# Nanobody mutants against a Salicaceae TF-B3 domain-containing protein

The target is a TF-B3 domain-containing protein from Salicaceae, and the sequence shown may represent one domain of it. The site lies near its C-terminal end, where strand and loop segments present both hydrophobic and basic side chains. Structures and binding outcomes alike come from prediction, and none is measured.

Target sequence: MEVLMEKKLSQTDIEYRLAFPTSSLRAFPMPEGETAVYFEATDTLENEWNFRLSIRGENDRYTKPVITGDWLQFVRDKGLKVGDKIFLTREEGVNGVRYSIRAERKIFKVWANVQ

Starting nanobody (VHH) sequence: EVQLVESGGGLVKPGGSLRLSCAASGFTFSDYSMAWFRQAPGKEREFVSAIESGELTLYVDSVKGRFTISRDNAKNSLYLQMNSLRAEDTAVYYCAASSSSKNSDQDVDYWGQGTLVTVSS

Predicted structure:
């Protein structure tokens, strides 16, 4: 299991798109000439979410990597807010690569899984 | 006077199920985040699960997928459905309440007296 991202959510992450660490881009090899790739991630309830990872804006400007697609729907479905942690992980299995997404919230002074 | 009264504890075999209840009074239940904690013999009290006033649910890893927290605001009651119980779940389980605040890192305002759960062959 490889952790691709572990971060606290910012207001921009909640409202617009999820910033993705550049150091983890190697887990998503892009075909020649492409600046985006789509992948499915499974949450802790076994629901699937279709995310889009991109490294350039639509107008060919430099941007840091971001996740969009179902991201804002995931935020609304889980009730995520600023300061929650997001975890994106990757596993290689006999049936190929699998991605998982989950969140934690600090409550009663502990980090607990949002489900 | 605030009261949190737990019930539903008992002796159960591994793999079994129990449902805990916590009856609350003396405060506006729907405004509070509610939680279950547990304390095993010789260990510190630890967080198990919470349900916020907006009904978001949270769990520690060790109980995820096995325990389900819920609340009934009309009955001022908090519940914990515990399935697939293991010996490691043996503990006194405590109901806890904290007022809904603007931050998520909050202290417990009220504790219950606890209900004993024993998971043993």
């Amino acid at each position: 299991m490889e952790v691709l991202m572990e971060k606290k959510l910012s207001q921009t992450d909640i409202e617009y798109r999820l910033a993705f660490p550049t150091s983890s881009l190697r887990a998503f090899p892009m075909p020649e000439g492409e600046t985006a790739v789509y992948f499915e991630a499974t949450d802790t309830l076994e629901n699937e979410w279709n995310f889009r990872l991109s490294i350039r804006g639509e107008n060919d400007r430099y941007t840091k990597p971001v996740i969009t697609g179902d991201w804002l729907q995931f935020v609304r479905d889980k009730g995520l807010k600023v300061g929650d942690k997001i975890f994106l992980t990757r596993e290689e299995g006999v049936n190929g690569v699998r991605y998982s997404i989950r969140a934690e919230r600090k409550i009663f002074k502990v980090w607990a899984n949002v489900q | 006077e605030v009261q949190l009264v737990e019930s539903g504890g008992g002796l159960v075999k591994p793999g079994g199920s129990l449902r805990l209840s916590c009856a609350a009074s003396g405060f506006t239940f729907s405004d509070y985040s509610m939680a279950w904690f547990r304390q095993a013999p010789g260990k510190e009290r630890e967080f198990v699960s919470a349900i916020e006033s907006g009904e978001l649910t949270l769990y520690v890893d060790s109980v995820k997928g096995r325990f389900t927290i819920s609340r009934d605001n009309a009955k001022n009651s908090l519940y914990l459905q515990m399935n697939s119980l293991r010996a490691e779940d043996t503990a006194v389980y405590y109901c806890a309440a904290s007022s809904s605040s603007k931050n998520s890192d909050q202290d417990v305002d009220y504790w219950g007296q606890g209900t004993l759960v024993t998971v043993s062959s």

Residues are numbered sequentially along each chain, without an antibody numbering scheme. All mutations are in the binder, and each mutant is compared with the template, the best design up to that point.

## E52W

E52W lowers predicted affinity. In CDR2, Glu52 forms a salt bridge with target Arg105 and lies against target Ile107, whereas the mutant cannot be placed reliably on the target. The bulky indole may not fit the space beside these residues.

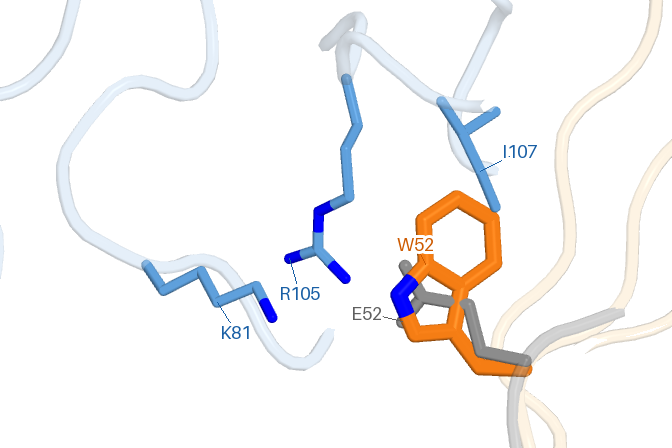
E52W laid onto the template's pose, with the old side chain in gray, the new one in orange and target Lys81, Arg105 and Ile107 in blue. The close-ups each come from a single predicted structure, whose polar contacts are dashed; the description keeps to bonds found in a majority of the models.

## L58N

The L58N mutant is less likely to bind, by the model. Leu58 of CDR2 rests against target Arg105, Ile107 and Ala112, and with asparagine no dependable binding mode emerges. A polar amide is probably a poor match for this largely nonpolar patch.

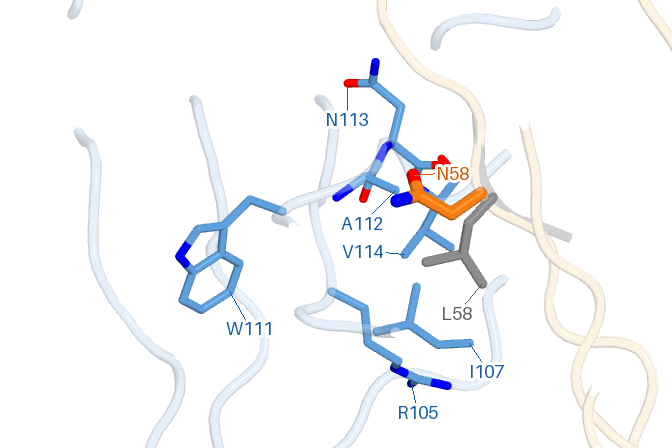
L58N laid onto the template's pose, near target Arg105, Ile107, Ala112 and Val114.

## L56I

L56I far outperforms the template in silico and is carried forward. Leu56 in CDR2 contacts target Arg105 and Val114, while isoleucine only grazes these two and target Lys78 and Gly79. Binder Glu52 gains a salt bridge with target Lys81, but binder Ala50 loses target Ile107, and binder Asp105 loses its packing and salt bridge with target Lys106. The branched side chain may seat CDR2 differently, though such light contacts do not explain so large a gain.

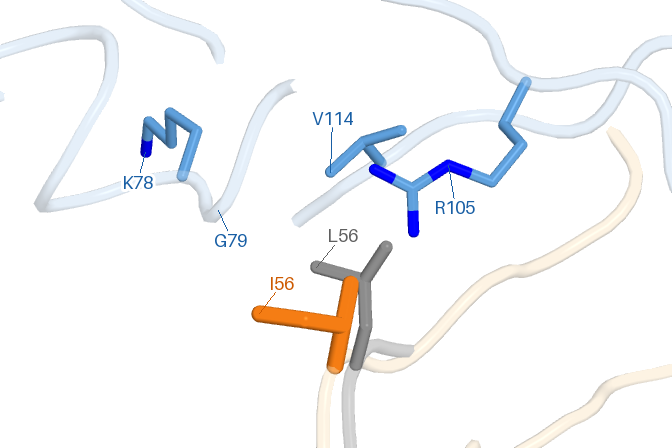
L56I with target Lys78, Gly79, Arg105 and Val114.

## D105S

D105S leaves predicted affinity about the same and is not retained. Aspartate and serine at this CDR3 position both merely brush target Lys109, which suggests that the negative charge contributes little in this template.

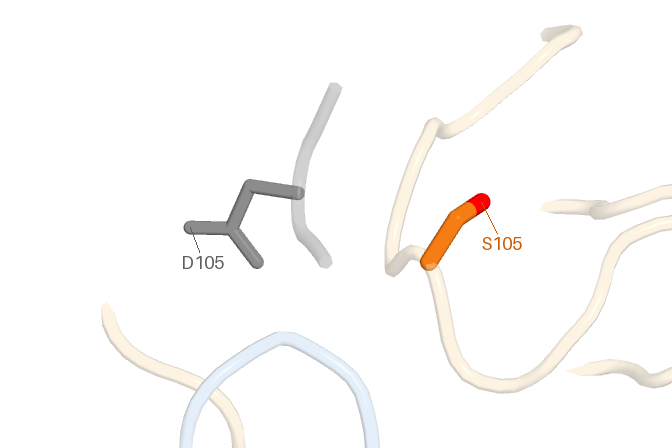
D105S with the template laid onto the mutant's pose and no target residue near enough to draw.

## Y59F

Y59F is computed to be favorable and joins L56I in the template. Both CDR2 residues hydrogen-bond through their backbone to target Asn113 and lie against target Gln115, but phenylalanine also packs against Asn113. Binder Thr57 gains a hydrogen bond to Gln115, while binder Leu58 and Lys64 lose contact with target Ala112 and Asn113, respectively. Removing the hydroxyl may let the ring settle closer to the target strand.

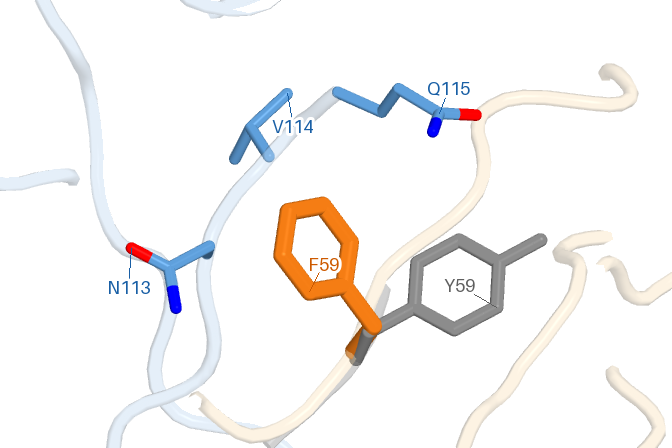
Y59F with target Asn113, Val114 and Gln115.

## A35D

Predicted affinity is far lower with A35D. Ala35 of CDR1 touches target Phe108, and the mutant has no reliable pose. The likely cost is burying a carboxylate against an aromatic ring, which cannot make up for the water the charge must shed.

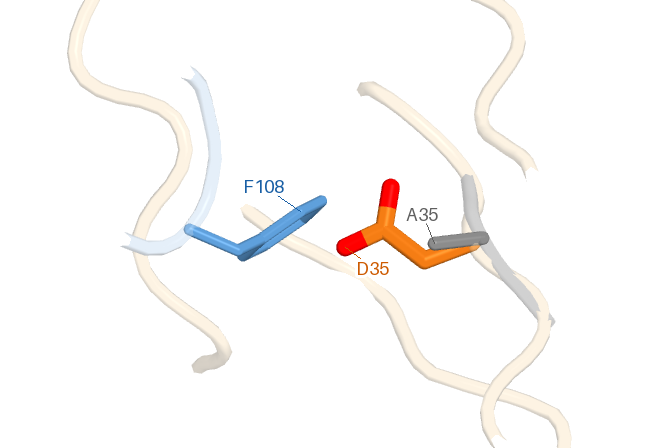
A35D laid onto the template's pose, beside target Phe108.

## L58I

L58I underperforms in silico by a wide margin. Leu58 now contacts target Arg105, Ile107 and Val114, and isoleucine keeps all three while adding Ala112. The contacts therefore do not account for the loss. Branching next to the backbone may be poorly accommodated here.

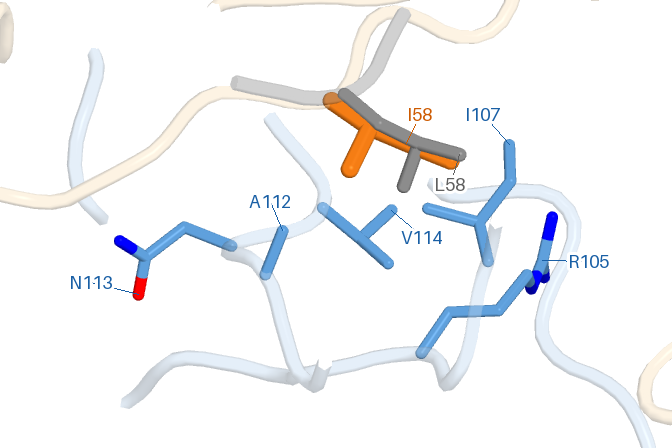
L58I with target Arg105, Ile107, Ala112 and Val114.

## L58W

L58W is computed to be strongly unfavorable. Leucine's packing against target Arg105, Ile107 and Val114 gives way to an uncertain placement of the binder. Taken with the asparagine and isoleucine mutants, this suggests that the position depends on leucine's size and shape as well as its hydrophobicity.

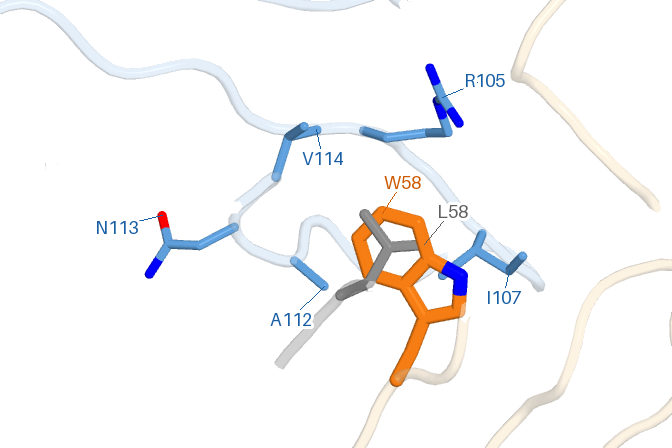
L58W with target Arg105, Ile107, Ala112 and Val114.

## I56W

By the model, I56W makes binding less likely. Tryptophan preserves isoleucine's contacts with target Lys78 and Gly79 and adds a hydrogen bond to the backbone of target Asp77. Binder Leu58 regains target Ala112, but in CDR3, Ser104 loses target Lys106 and Gln106 loses target Phe108. Fitting a large ring beside the target helix may shift the binder at the expense of CDR3.

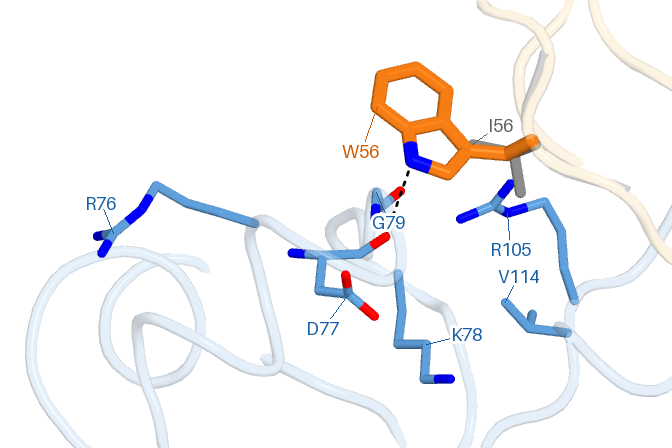
I56W with target Asp77, Lys78, Gly79 and neighboring residues.

## T57N

Predicted affinity is lower for T57N. Asparagine keeps both hydrogen bonds that Thr57 of CDR2 makes with target Gln115, one of them between backbones, and also packs against that residue. The only contact lost is between binder Ser104 and target Lys106, so the cause is unclear. Threonine's preference for an extended backbone may contribute.

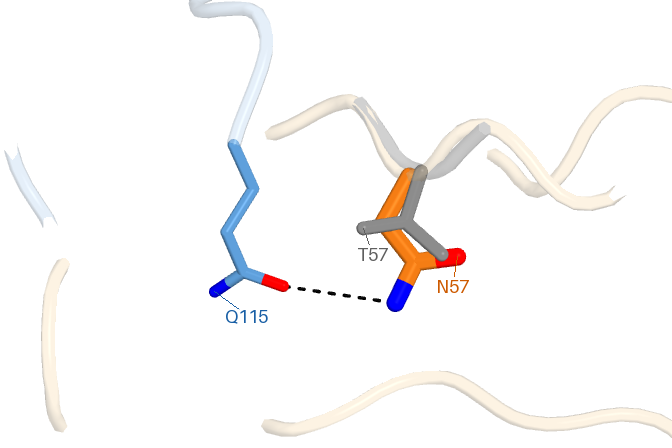
T57N with target Gln115.

## E52Q

E52Q is computed to be about neutral, and the template keeps glutamate. The salt bridge and packing with target Arg105 are replaced by a hydrogen bond, and binder Gln106 gains contact with target Ile107. A polar partner of this size appears sufficient for the arginine, with or without a charge.

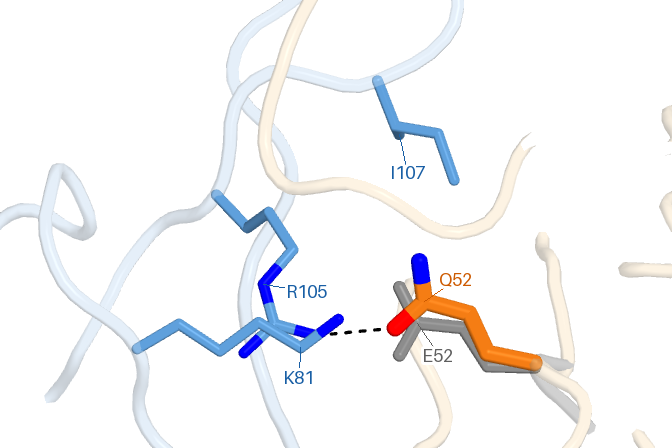
E52Q with target Lys81, Arg105 and Ile107.

## D105A

D105A performs on a par with the template in silico and is not kept. The faint contact of Asp105 with target Lys109 disappears, and binder Leu58 picks up target Ala112. As with serine, the result implies that this side chain matters little to the interface.

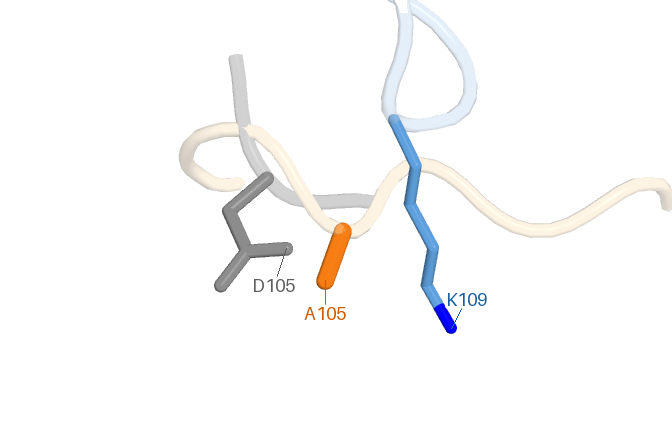
D105A with target Lys109.

## S98L

Predicted affinity is higher with S98L, which enters the template alongside L56I and Y59F. Both serine and leucine at this CDR3 position contact target Phe108, but the larger side chain probably covers more of the ring. The gain comes despite three lost contacts: binder Ala35 with target Phe108, binder Phe47 with target Val110, and binder Ser104 with target Lys106.

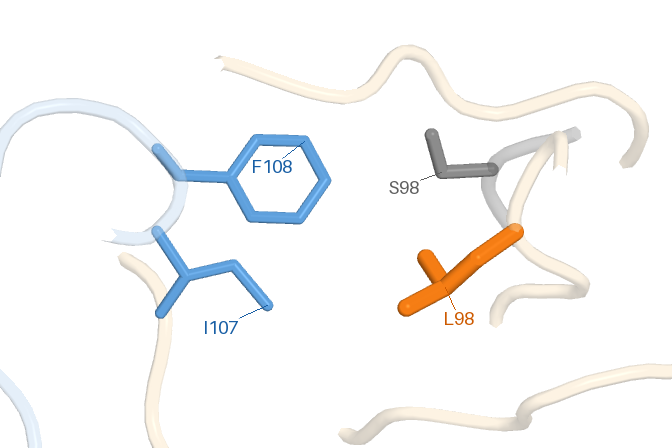
S98L with target Ile107 and Phe108.

## F59H

The F59H mutant is far less likely to bind, by the model. Histidine retains the backbone hydrogen bonds and packing with target Asn113 but no longer lies against target Gln115, and binder Ile56 loses target Lys78. Added contacts from binder Ser33 and Ala35 to target Phe108, and from binder Phe47 to target Val110, do not compensate. The smaller, more polar ring seems to fill this site less well than phenylalanine or tyrosine, both of which reach Gln115.

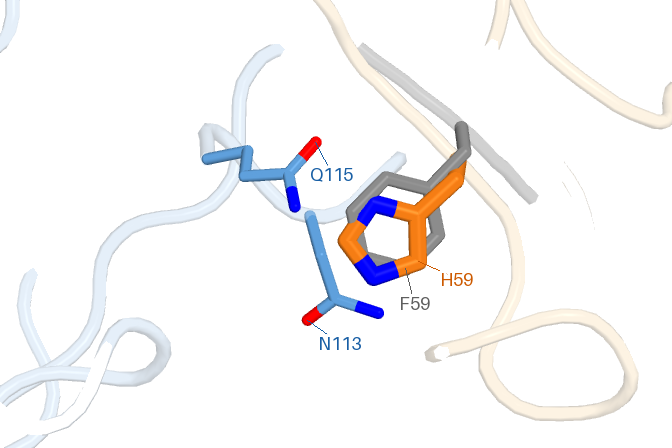
F59H with target Asn113 and Gln115.

## L98H

L98H has little effect on predicted affinity, so leucine stays. Histidine sits against target Phe108 as leucine does, although binder Thr57 loses one hydrogen bond to target Gln115. The position apparently does not require an aliphatic side chain.

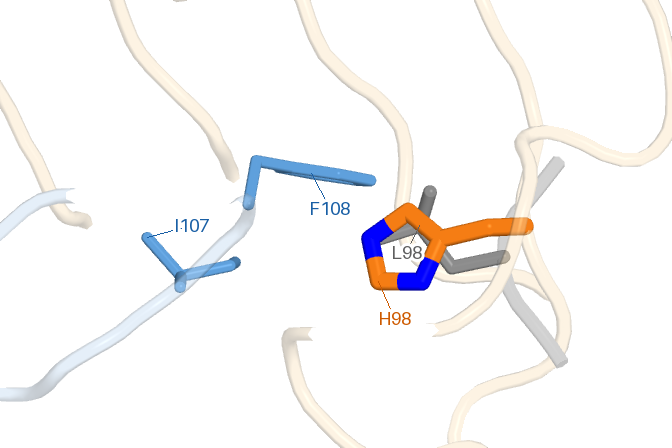
L98H with target Ile107 and Phe108.

## S104Q

The S104Q mutant is about as likely to bind as the template, by the model, and is not adopted. Neither residue at this CDR3 position makes a persistent contact with the target, which fits the lack of effect. Elsewhere, binder Thr57 loses one hydrogen bond to target Gln115.

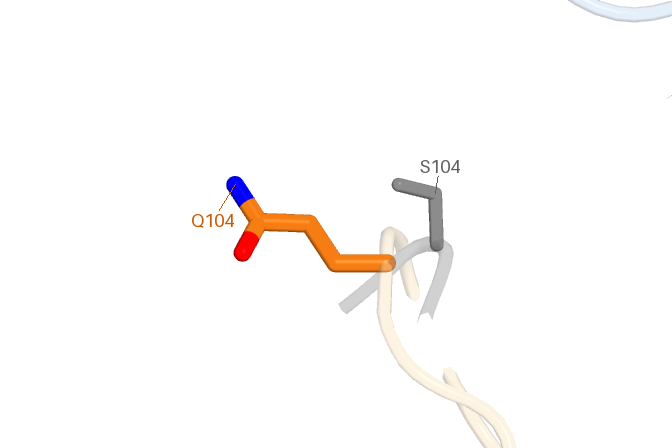
S104Q, with no target residue near enough to draw.

## L98Q

L98Q roughly matches the template in silico, and leucine is again kept. Glutamine maintains the contact with target Phe108. Binder Ser33 and Ala35 now also reach that ring and binder Phe47 reaches target Val110, while binder Ile56 loses target Lys78. Since leucine, histidine and glutamine fare alike, the advantage over serine probably reflects reach more than hydrophobicity.

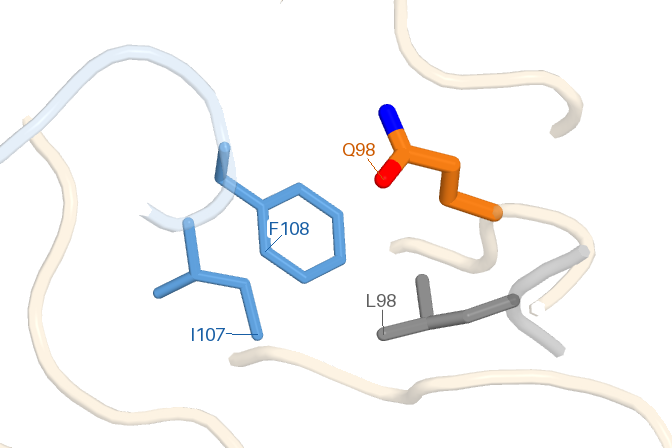
L98Q with target Ile107 and Phe108.

## L56I + Y59F + S98L

The best design overall carries L56I + Y59F + S98L. Its predicted affinity is far higher than that of the starting nanobody, and its interface is modelled with confidence.

Final sequence: EVQLVESGGGLVKPGGSLRLSCAASGFTFSDYSMAWFRQAPGKEREFVSAIESGEITLFVDSVKGRFTISRDNAKNSLYLQMNSLRAEDTAVYYCAALSSSKNSDQDVDYWGQGTLVTVSS

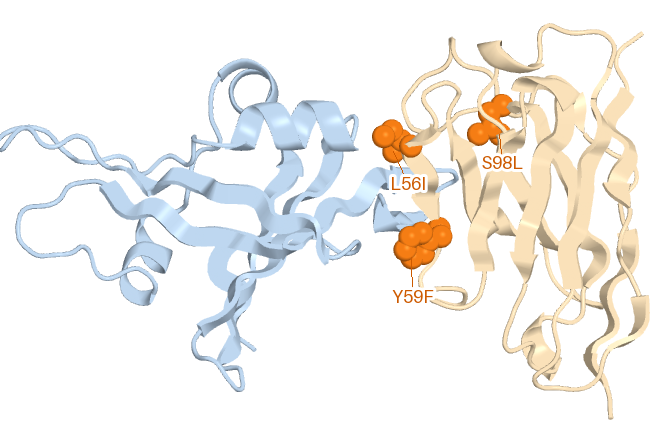
The whole final complex, with the target in pale blue, the binder in pale orange and the side chains of L56I + Y59F + S98L as orange spheres.

## What the predictions favor against this target

The predictions favor an interface carried largely by CDR2, where side-chain shape matters closely. Isoleucine is preferred at binder position 56, against target Lys78 and Gly79, and leucine at 58, against target Arg105, Ile107 and Val114. Threonine at 57 and phenylalanine at 59 pair their backbones with target Gln115 and Asn113, respectively, and binder Asp61 adds a hydrogen bond to Asn113. Position 52 accepts glutamate or glutamine as a partner for target Arg105.

A second cluster surrounds target Ile107 and Phe108, formed by binder Phe37, Phe47, Leu98, Gln106 and Val108. Of these only position 98 is varied, and it favors a side chain larger than serine, whether polar or nonpolar. Binder positions 104 and 105 tolerate the mutations tried.

The predictions disfavor a negative charge at binder position 35, tryptophan at 52, 56 or 58, asparagine at 57 or 58, and histidine at 59. Even conservative exchanges call for care, since replacing leucine with isoleucine is computed to be strongly favorable at 56 and strongly unfavorable at 58.